# Side-chain changes in a minibinder against a Natrinema protein

The target is the twin-arginine translocation signal domain-containing protein from Natrinema.

Target sequence: MSENDEGRSRRNVLKTSAATVAAGVGTVAAVGTASASDWGIDVGDQVQAWGDFGYAPGWENSDRSGEWTEINHSWAGYVQAIADDDGTTVYKVDWHKLDNDWWIADRFVREI

Starting minibinder sequence: SIEKTAAILNILIDELSEKGLIDDSQREDMKEIISEIVKSKNAKPLKSFMIKFLKLVEEKLKEAAQQ

A model of the two together, with the target as the first chain:
């Protein structure tokens, strides 16, 4: 879904009804099945890089391989895709400070 | 080797945590970053991590010395 800079709260409400219930959709981390409420980060959400070390690795590929970059604390972007890599949820994010989308592990992001 | 360097870094990170110089969140973040670097088999992100890690250690030791 291609979204612009709309408010995060409206997007969360609109996404909860369909995506959250669809447990059989595949590897999407938001497949919490059966719940009416959103439990996490979905495609289209705005996220912020977060942590207590000051940066997190960003990866070219969803298996945290390929080219890499540093995603600095407080940088933000919109989630473009979600995948699972060895049991870790990873997000492809369109970072506003960078020219390319980069995959980042879930522990290093928070919804804003 | 990347794996040998990562093992040493993990020991140092645990030592810093045991001494109270970093908290559990910092320790977990650093260990996850190291785990990703080892998986990637790429020395470039390891070098970048080490530079920032050494700066963190320097800051923490300076703070401790001024108590």
């Amino acid at each position: 879904m291609s979204e612009n800079d709309e408010g995060r709260s409206r997007r969360n409400v609109l996404k909860t009804s369909a995506a959250t219930v669809a447990a059989g959709v595949g590897t999407v981390a938001a497949v919490g099945t059966a719940s009416a409420s959103d439990w996490g980060i979905d495609v289209g959400d705005q996220v912020q890089a977060w942590g207590d070390f000051g940066y997190a690795p960003g990866w070219e590929n969803s298996d945290r391989s390929g080219e890499w970059t540093e995603i600095n604390h407080s940088w933000a972007g919109y989630v473009q895709a979600i995948a699972d890599d060895d049991g870790t949820t990873v997000y492809k994010v369109d970072w506003h400070k960078l020219d390319n989308d980069w995959w980042i592990a879930d522990r290093f992001v928070r919804e804003i | 080797s990347i794996e040998k360097t990562a093992a040493i870094l993990n020991i140092l990170i645990d030592e810093l945590s045991e001494k109270g110089l970093i908290d559990d969140s910092q320790r977990e973040d650093m260990k996850e970053i190291i785990s990703e670097i080892v998986k990637s088999k790429n020395a470039k992100p390891l070098k970048s991590f080490m530079i920032k890690f050494l700066k963190l250690v320097e800051e923490k030791l300076k703070e401790a010395a001024q108590q």

All structures and changes in binding described here are computed predictions, not laboratory measurements.

## The contact face of helix 2

Judged against the starting design, the first incumbent, the D29E variant's predicted hold on the target is far looser. Binder D29 forms a salt bridge with target R107, rests against F108 and hydrogen-bonds to the backbone of D52, despite their like charges. Glutamate keeps the charge but adds a methylene, which may spoil this close fit. The variant has no reliable placement in which to check that.

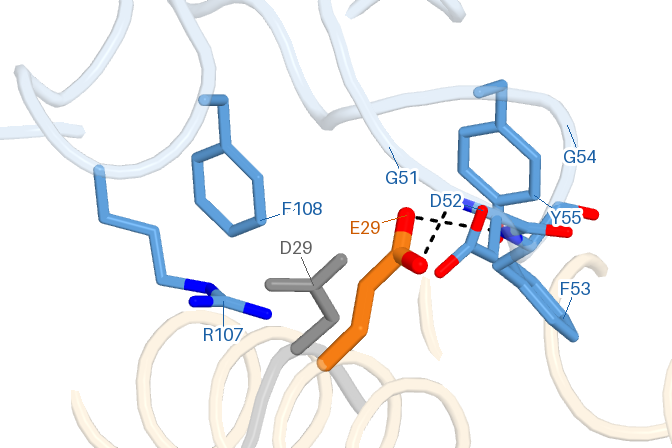
D29E is shown with the old side chain in gray, the new one in orange, and target residues including D52, R107 and F108 in blue. Throughout, dashed lines are the polar contacts of just the one model drawn; only those that persist from model to model count as bonds in the text.

For the E36Y variant, the computed result is a large loss of binding relative to the incumbent. Binder E36 lies against target W59 and R64, with a hydrogen bond to the first and a salt bridge to the second. The variant's binding mode is uncertain, but a bulky, neutral tyrosine probably cannot reproduce this pairing.

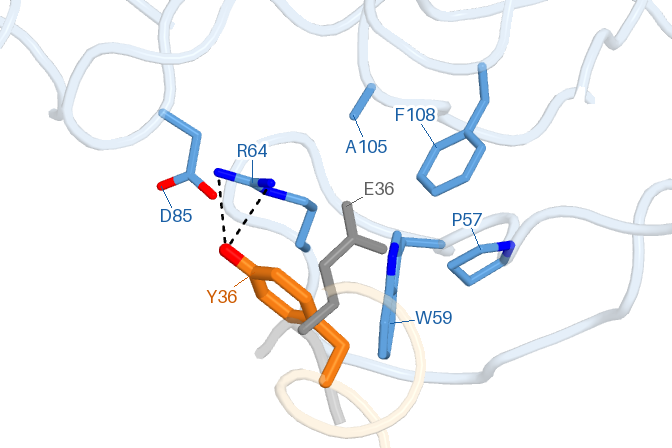
E36Y is shown with target W59, R64 and F108.

Should the binder carry I33N, its affinity is expected to fall sharply. Binder I33 sits in a hydrophobic patch formed by target F53, P57 and F108. No dependable complex emerges with asparagine, whose amide would plausibly lose its water there without finding hydrogen-bond partners.

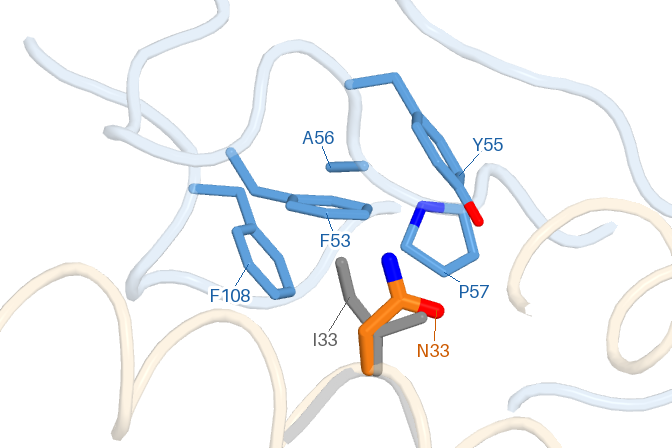
I33N is laid onto the incumbent's pose beside target F53, P57 and F108.

## Helix 3 and the target's strands

When K52R is modeled, the complex is stabilized. Binder K52 lies against target F53 and Y55 and forms a salt bridge with E70. Arginine keeps these contacts and adds a hydrogen bond to target N72. Its flat guanidinium group, with several hydrogen-bond donors, seems suited to a site that combines aromatic rings and polar acceptors. K52R is carried forward.

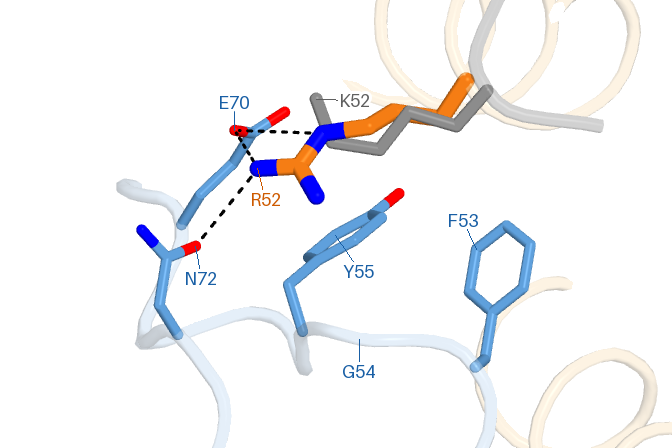
K52R is shown with target F53, Y55, E70 and N72.

When P45W is applied to this new incumbent, the predicted association weakens greatly. Binder P45 nestles against the ring of target W68, a common arrangement for proline. The variant cannot be placed with confidence, possibly because tryptophan is a poor substitute for that compact shape.

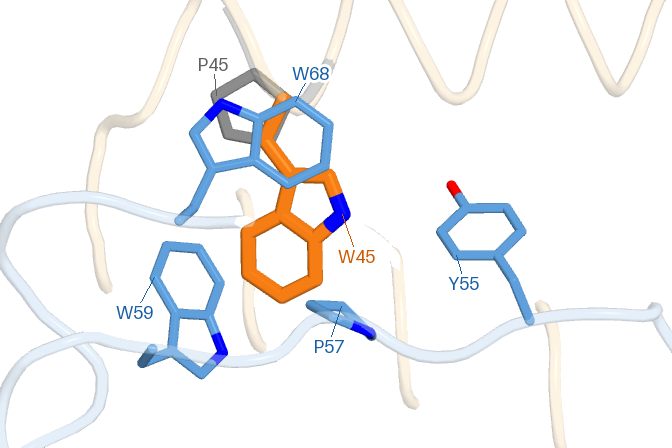
P45W is superimposed on the incumbent's pose near target W59 and W68.

Against the incumbent, the P45E variant's modeled hold is much looser. Its position on the target is also unresolved. Glutamate offers target W68 a flexible, charged chain in place of a small nonpolar ring, and losing proline may also alter the binder's local backbone.

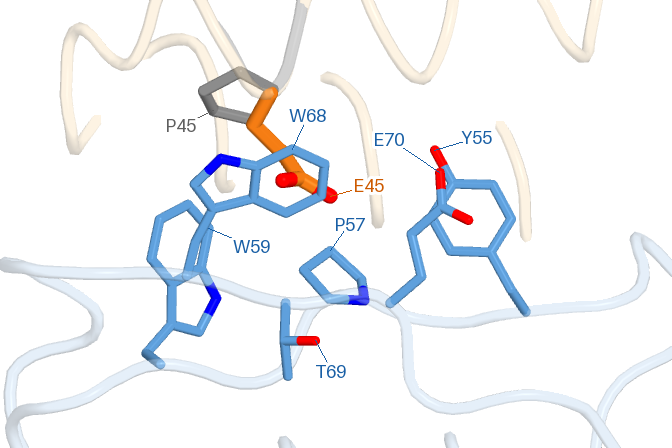
P45E is laid onto the incumbent's pose near target W59, W68 and E70.

For S48V, the predicted result is a gain in binding over the incumbent. Binder S48 touches target W68 and hydrogen-bonds to E70. Valine gives up the hydrogen bond and packs against both residues, which suggests that nonpolar surface beside the tryptophan is worth more than the polar link. S48V joins K52R in the incumbent.

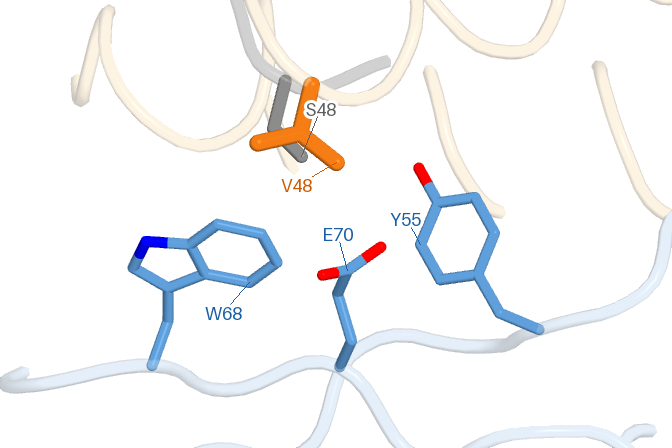
S48V is shown with target Y55, W68 and E70.

## Around target F53

With F49M in the binder, affinity is predicted to drop steeply. Binder F49, on helix 3, meets the ring of target F53, whereas the methionine variant yields no trustworthy arrangement. A flexible thioether may be unable to replace the broad, rigid aromatic face.

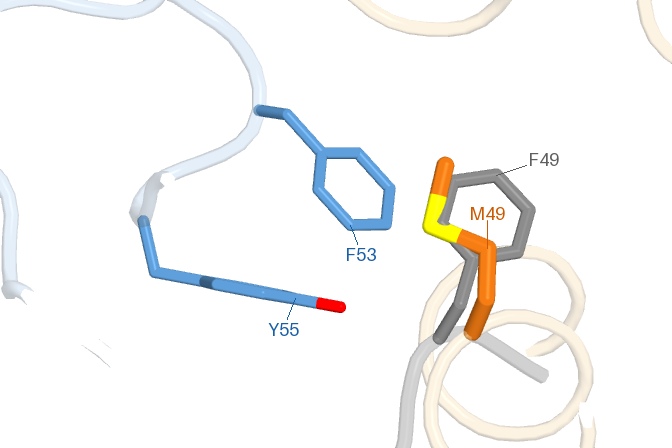
F49M is shown with target F53 and Y55.

When M30F is modeled, the complex is strongly destabilized. Binder M30 reaches the same target F53 from helix 2. The new contacts are uncertain, but a rigid ring may crowd a space to which methionine can adapt. Together with F49M, this suggests that shape matters here as well as hydrophobicity.

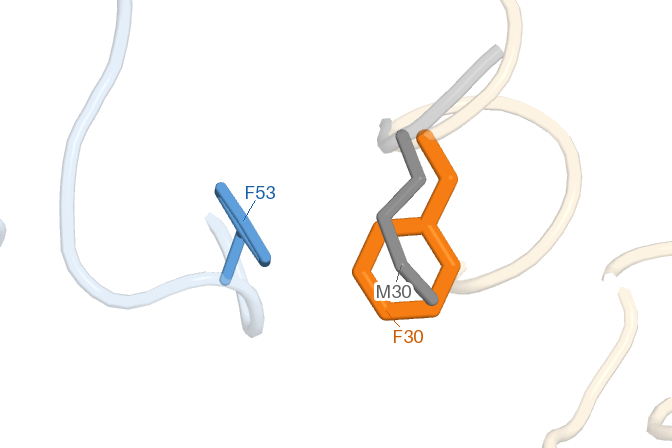
M30F is shown beside target F53.

## Charged positions on helices 2 and 3

When E28K is applied, predicted binding stays about the same. Binder residue 28 only grazes target R107, whether it is glutamate or lysine, which probably explains why reversing the charge matters so little. The incumbent keeps E28.

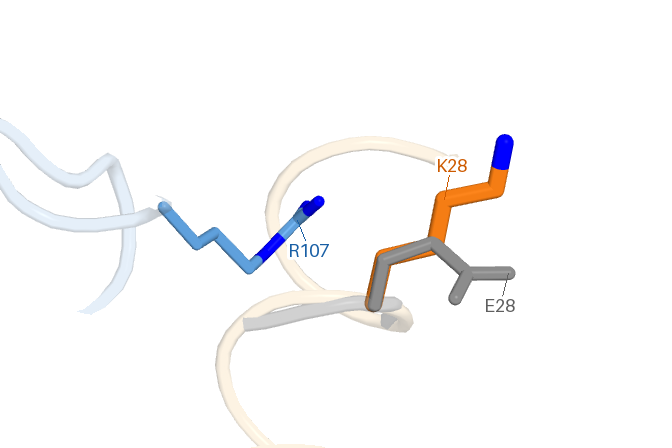
E28K is shown beside target R107.

Compared with the incumbent, the E36D variant has a far looser computed hold. Aspartate retains the salt bridge to target R64 but loses the hydrogen bond to W59 and the packing against both. Binder E32 gains a salt bridge to target R107, without rescuing the variant. Charge alone appears insufficient at position 36, where glutamate's extra reach seems to matter.

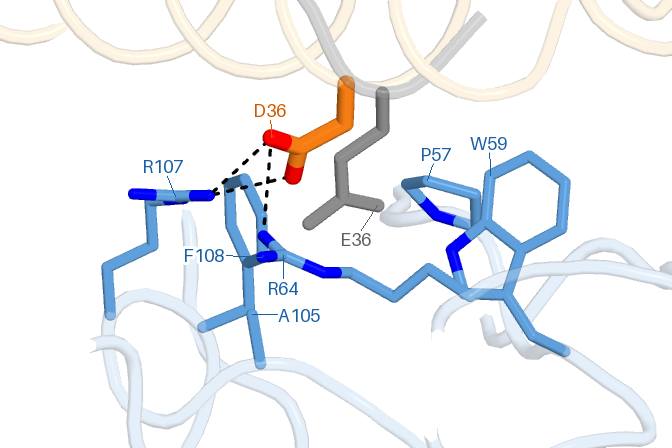
E36D is shown with target W59, R64 and R107.

For the K44E variant, the modeled result is a gain in binding over the incumbent. Binder residue 44 makes only glancing contact with target W68 before and after the change, so the contacts do not explain the gain. K44E is carried forward with S48V and K52R.

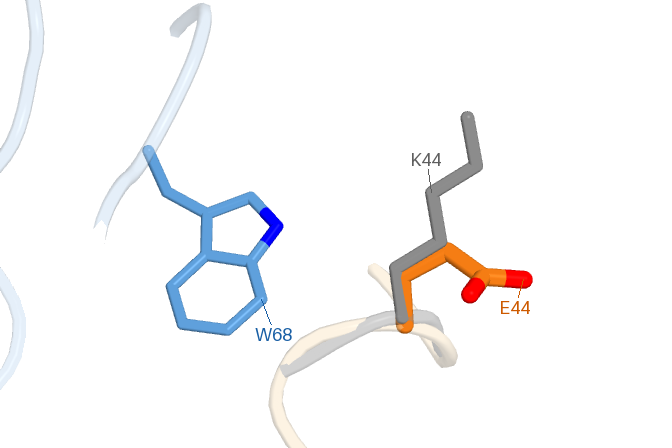
K44E is shown beside target W68.

Should the binder carry R52W, its affinity is expected to fall. Tryptophan still lies against target F53 and Y55 and also reaches G54, but the salt bridge to E70 becomes a hydrogen bond and the link to N72 disappears. Binder S25 and Q26 regain hydrogen bonds to target D52 that the incumbent lacks. The net loss suggests that arginine's charge and polar contacts outweigh added aromatic surface, and R52 stays.

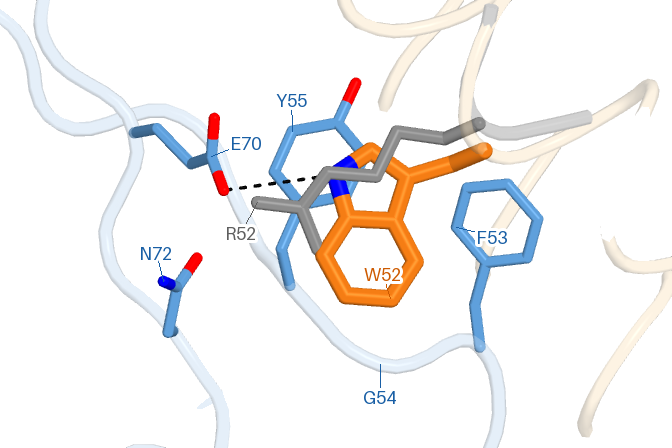
R52W is shown with target F53, G54, Y55, E70 and N72.

## Around target W59 and W68

When P45I is modeled, the complex is greatly destabilized. Isoleucine preserves proline's contact with target W68 and adds one with W59, so the contacts alone do not account for the loss. Aromatic, acidic and aliphatic replacements all fare badly, which points to a role for proline's particular shape or backbone constraint.

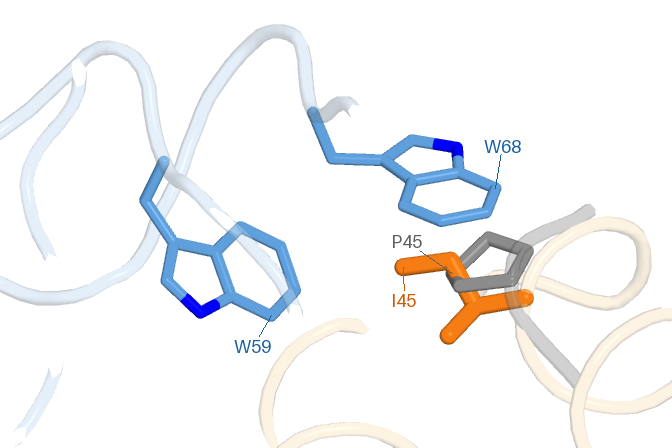
P45I is shown with target W59 and W68.

When E36M is applied, the association is predicted to weaken sharply. Methionine rests against target P57, R64 and F108, but has neither glutamate's salt bridge to R64 nor its contacts with W59. Nonpolar packing apparently cannot stand in for those interactions.

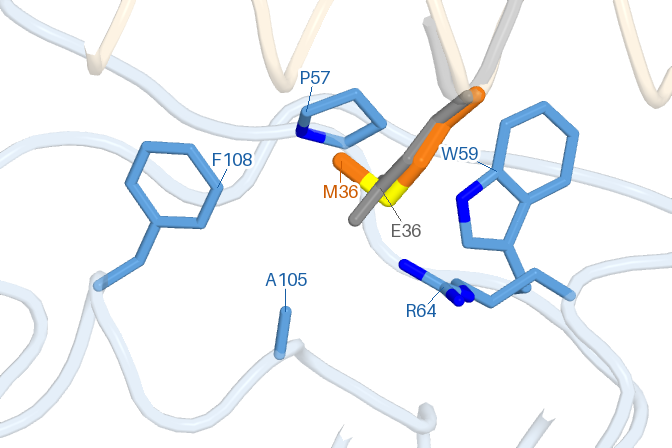
E36M is shown with target P57, W59, R64 and F108.

Judged against the incumbent, the E36A variant's predicted hold is looser. Alanine still touches target W59 but loses the hydrogen bond to it and all contact with R64. Elsewhere, binder S25 gains a hydrogen bond to target D52, and binder Q26 and D29 gain bonds to that residue's backbone. The loss is milder than with tyrosine, aspartate or methionine, perhaps because these bonds partly compensate, or because a small side chain is less disruptive than an ill-fitting one. E36 is retained.

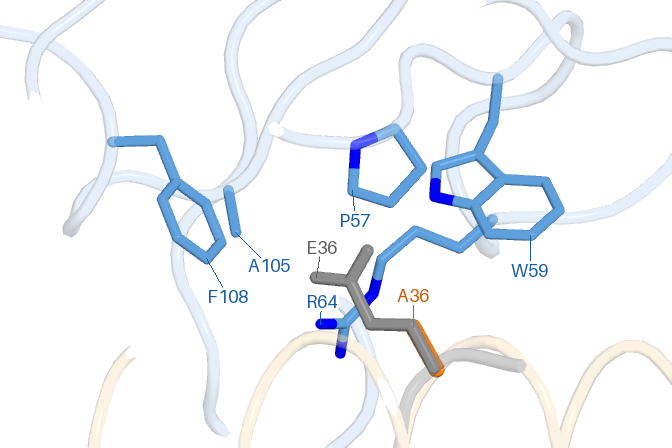
E36A is shown with target P57, W59 and R64.

## The whole interface

The best design is K44E+S48V+K52R. It is predicted to bind far better than the starting design, and its interface is modeled with confidence.

Final sequence: SIEKTAAILNILIDELSEKGLIDDSQREDMKEIISEIVKSKNAEPLKVFMIRFLKLVEEKLKEAAQQ

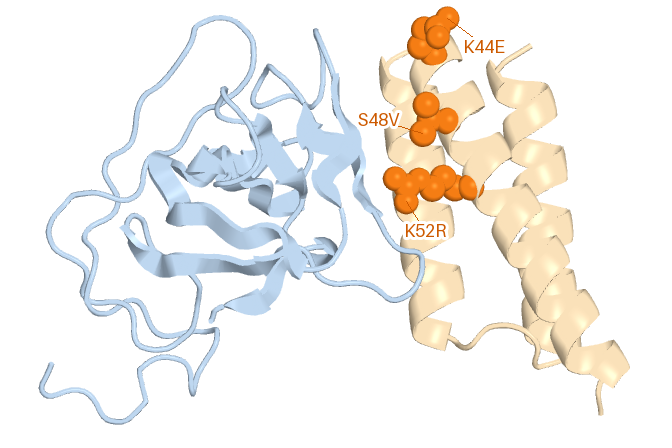
The final complex is shown with the target in pale blue, the binder in pale orange, and the side chains changed by K44E+S48V+K52R as orange spheres.

The predictions favor a closely fitted nonpolar center around target F53, with binder methionine at 30, isoleucine at 33 and phenylalanine at 49. Beside target W68, they favor proline at binder position 45 and the small hydrophobic valine at 48. Glutamate is preferred to lysine at 44, for reasons the contacts leave open.

Around this center, the predictions favor charged side chains of a particular reach: binder D29 for target R107, binder E36 for target W59 and R64, and binder R52 for target E70 and N72. Binder position 28 tolerates either charge. The changes to avoid, on this computed evidence, are altering the length of the acids at 29 and 36, trading the salt bridges at 36 and 52 for nonpolar bulk, putting a polar group at 33, replacing P45, and treating methionine and phenylalanine as interchangeable around target F53.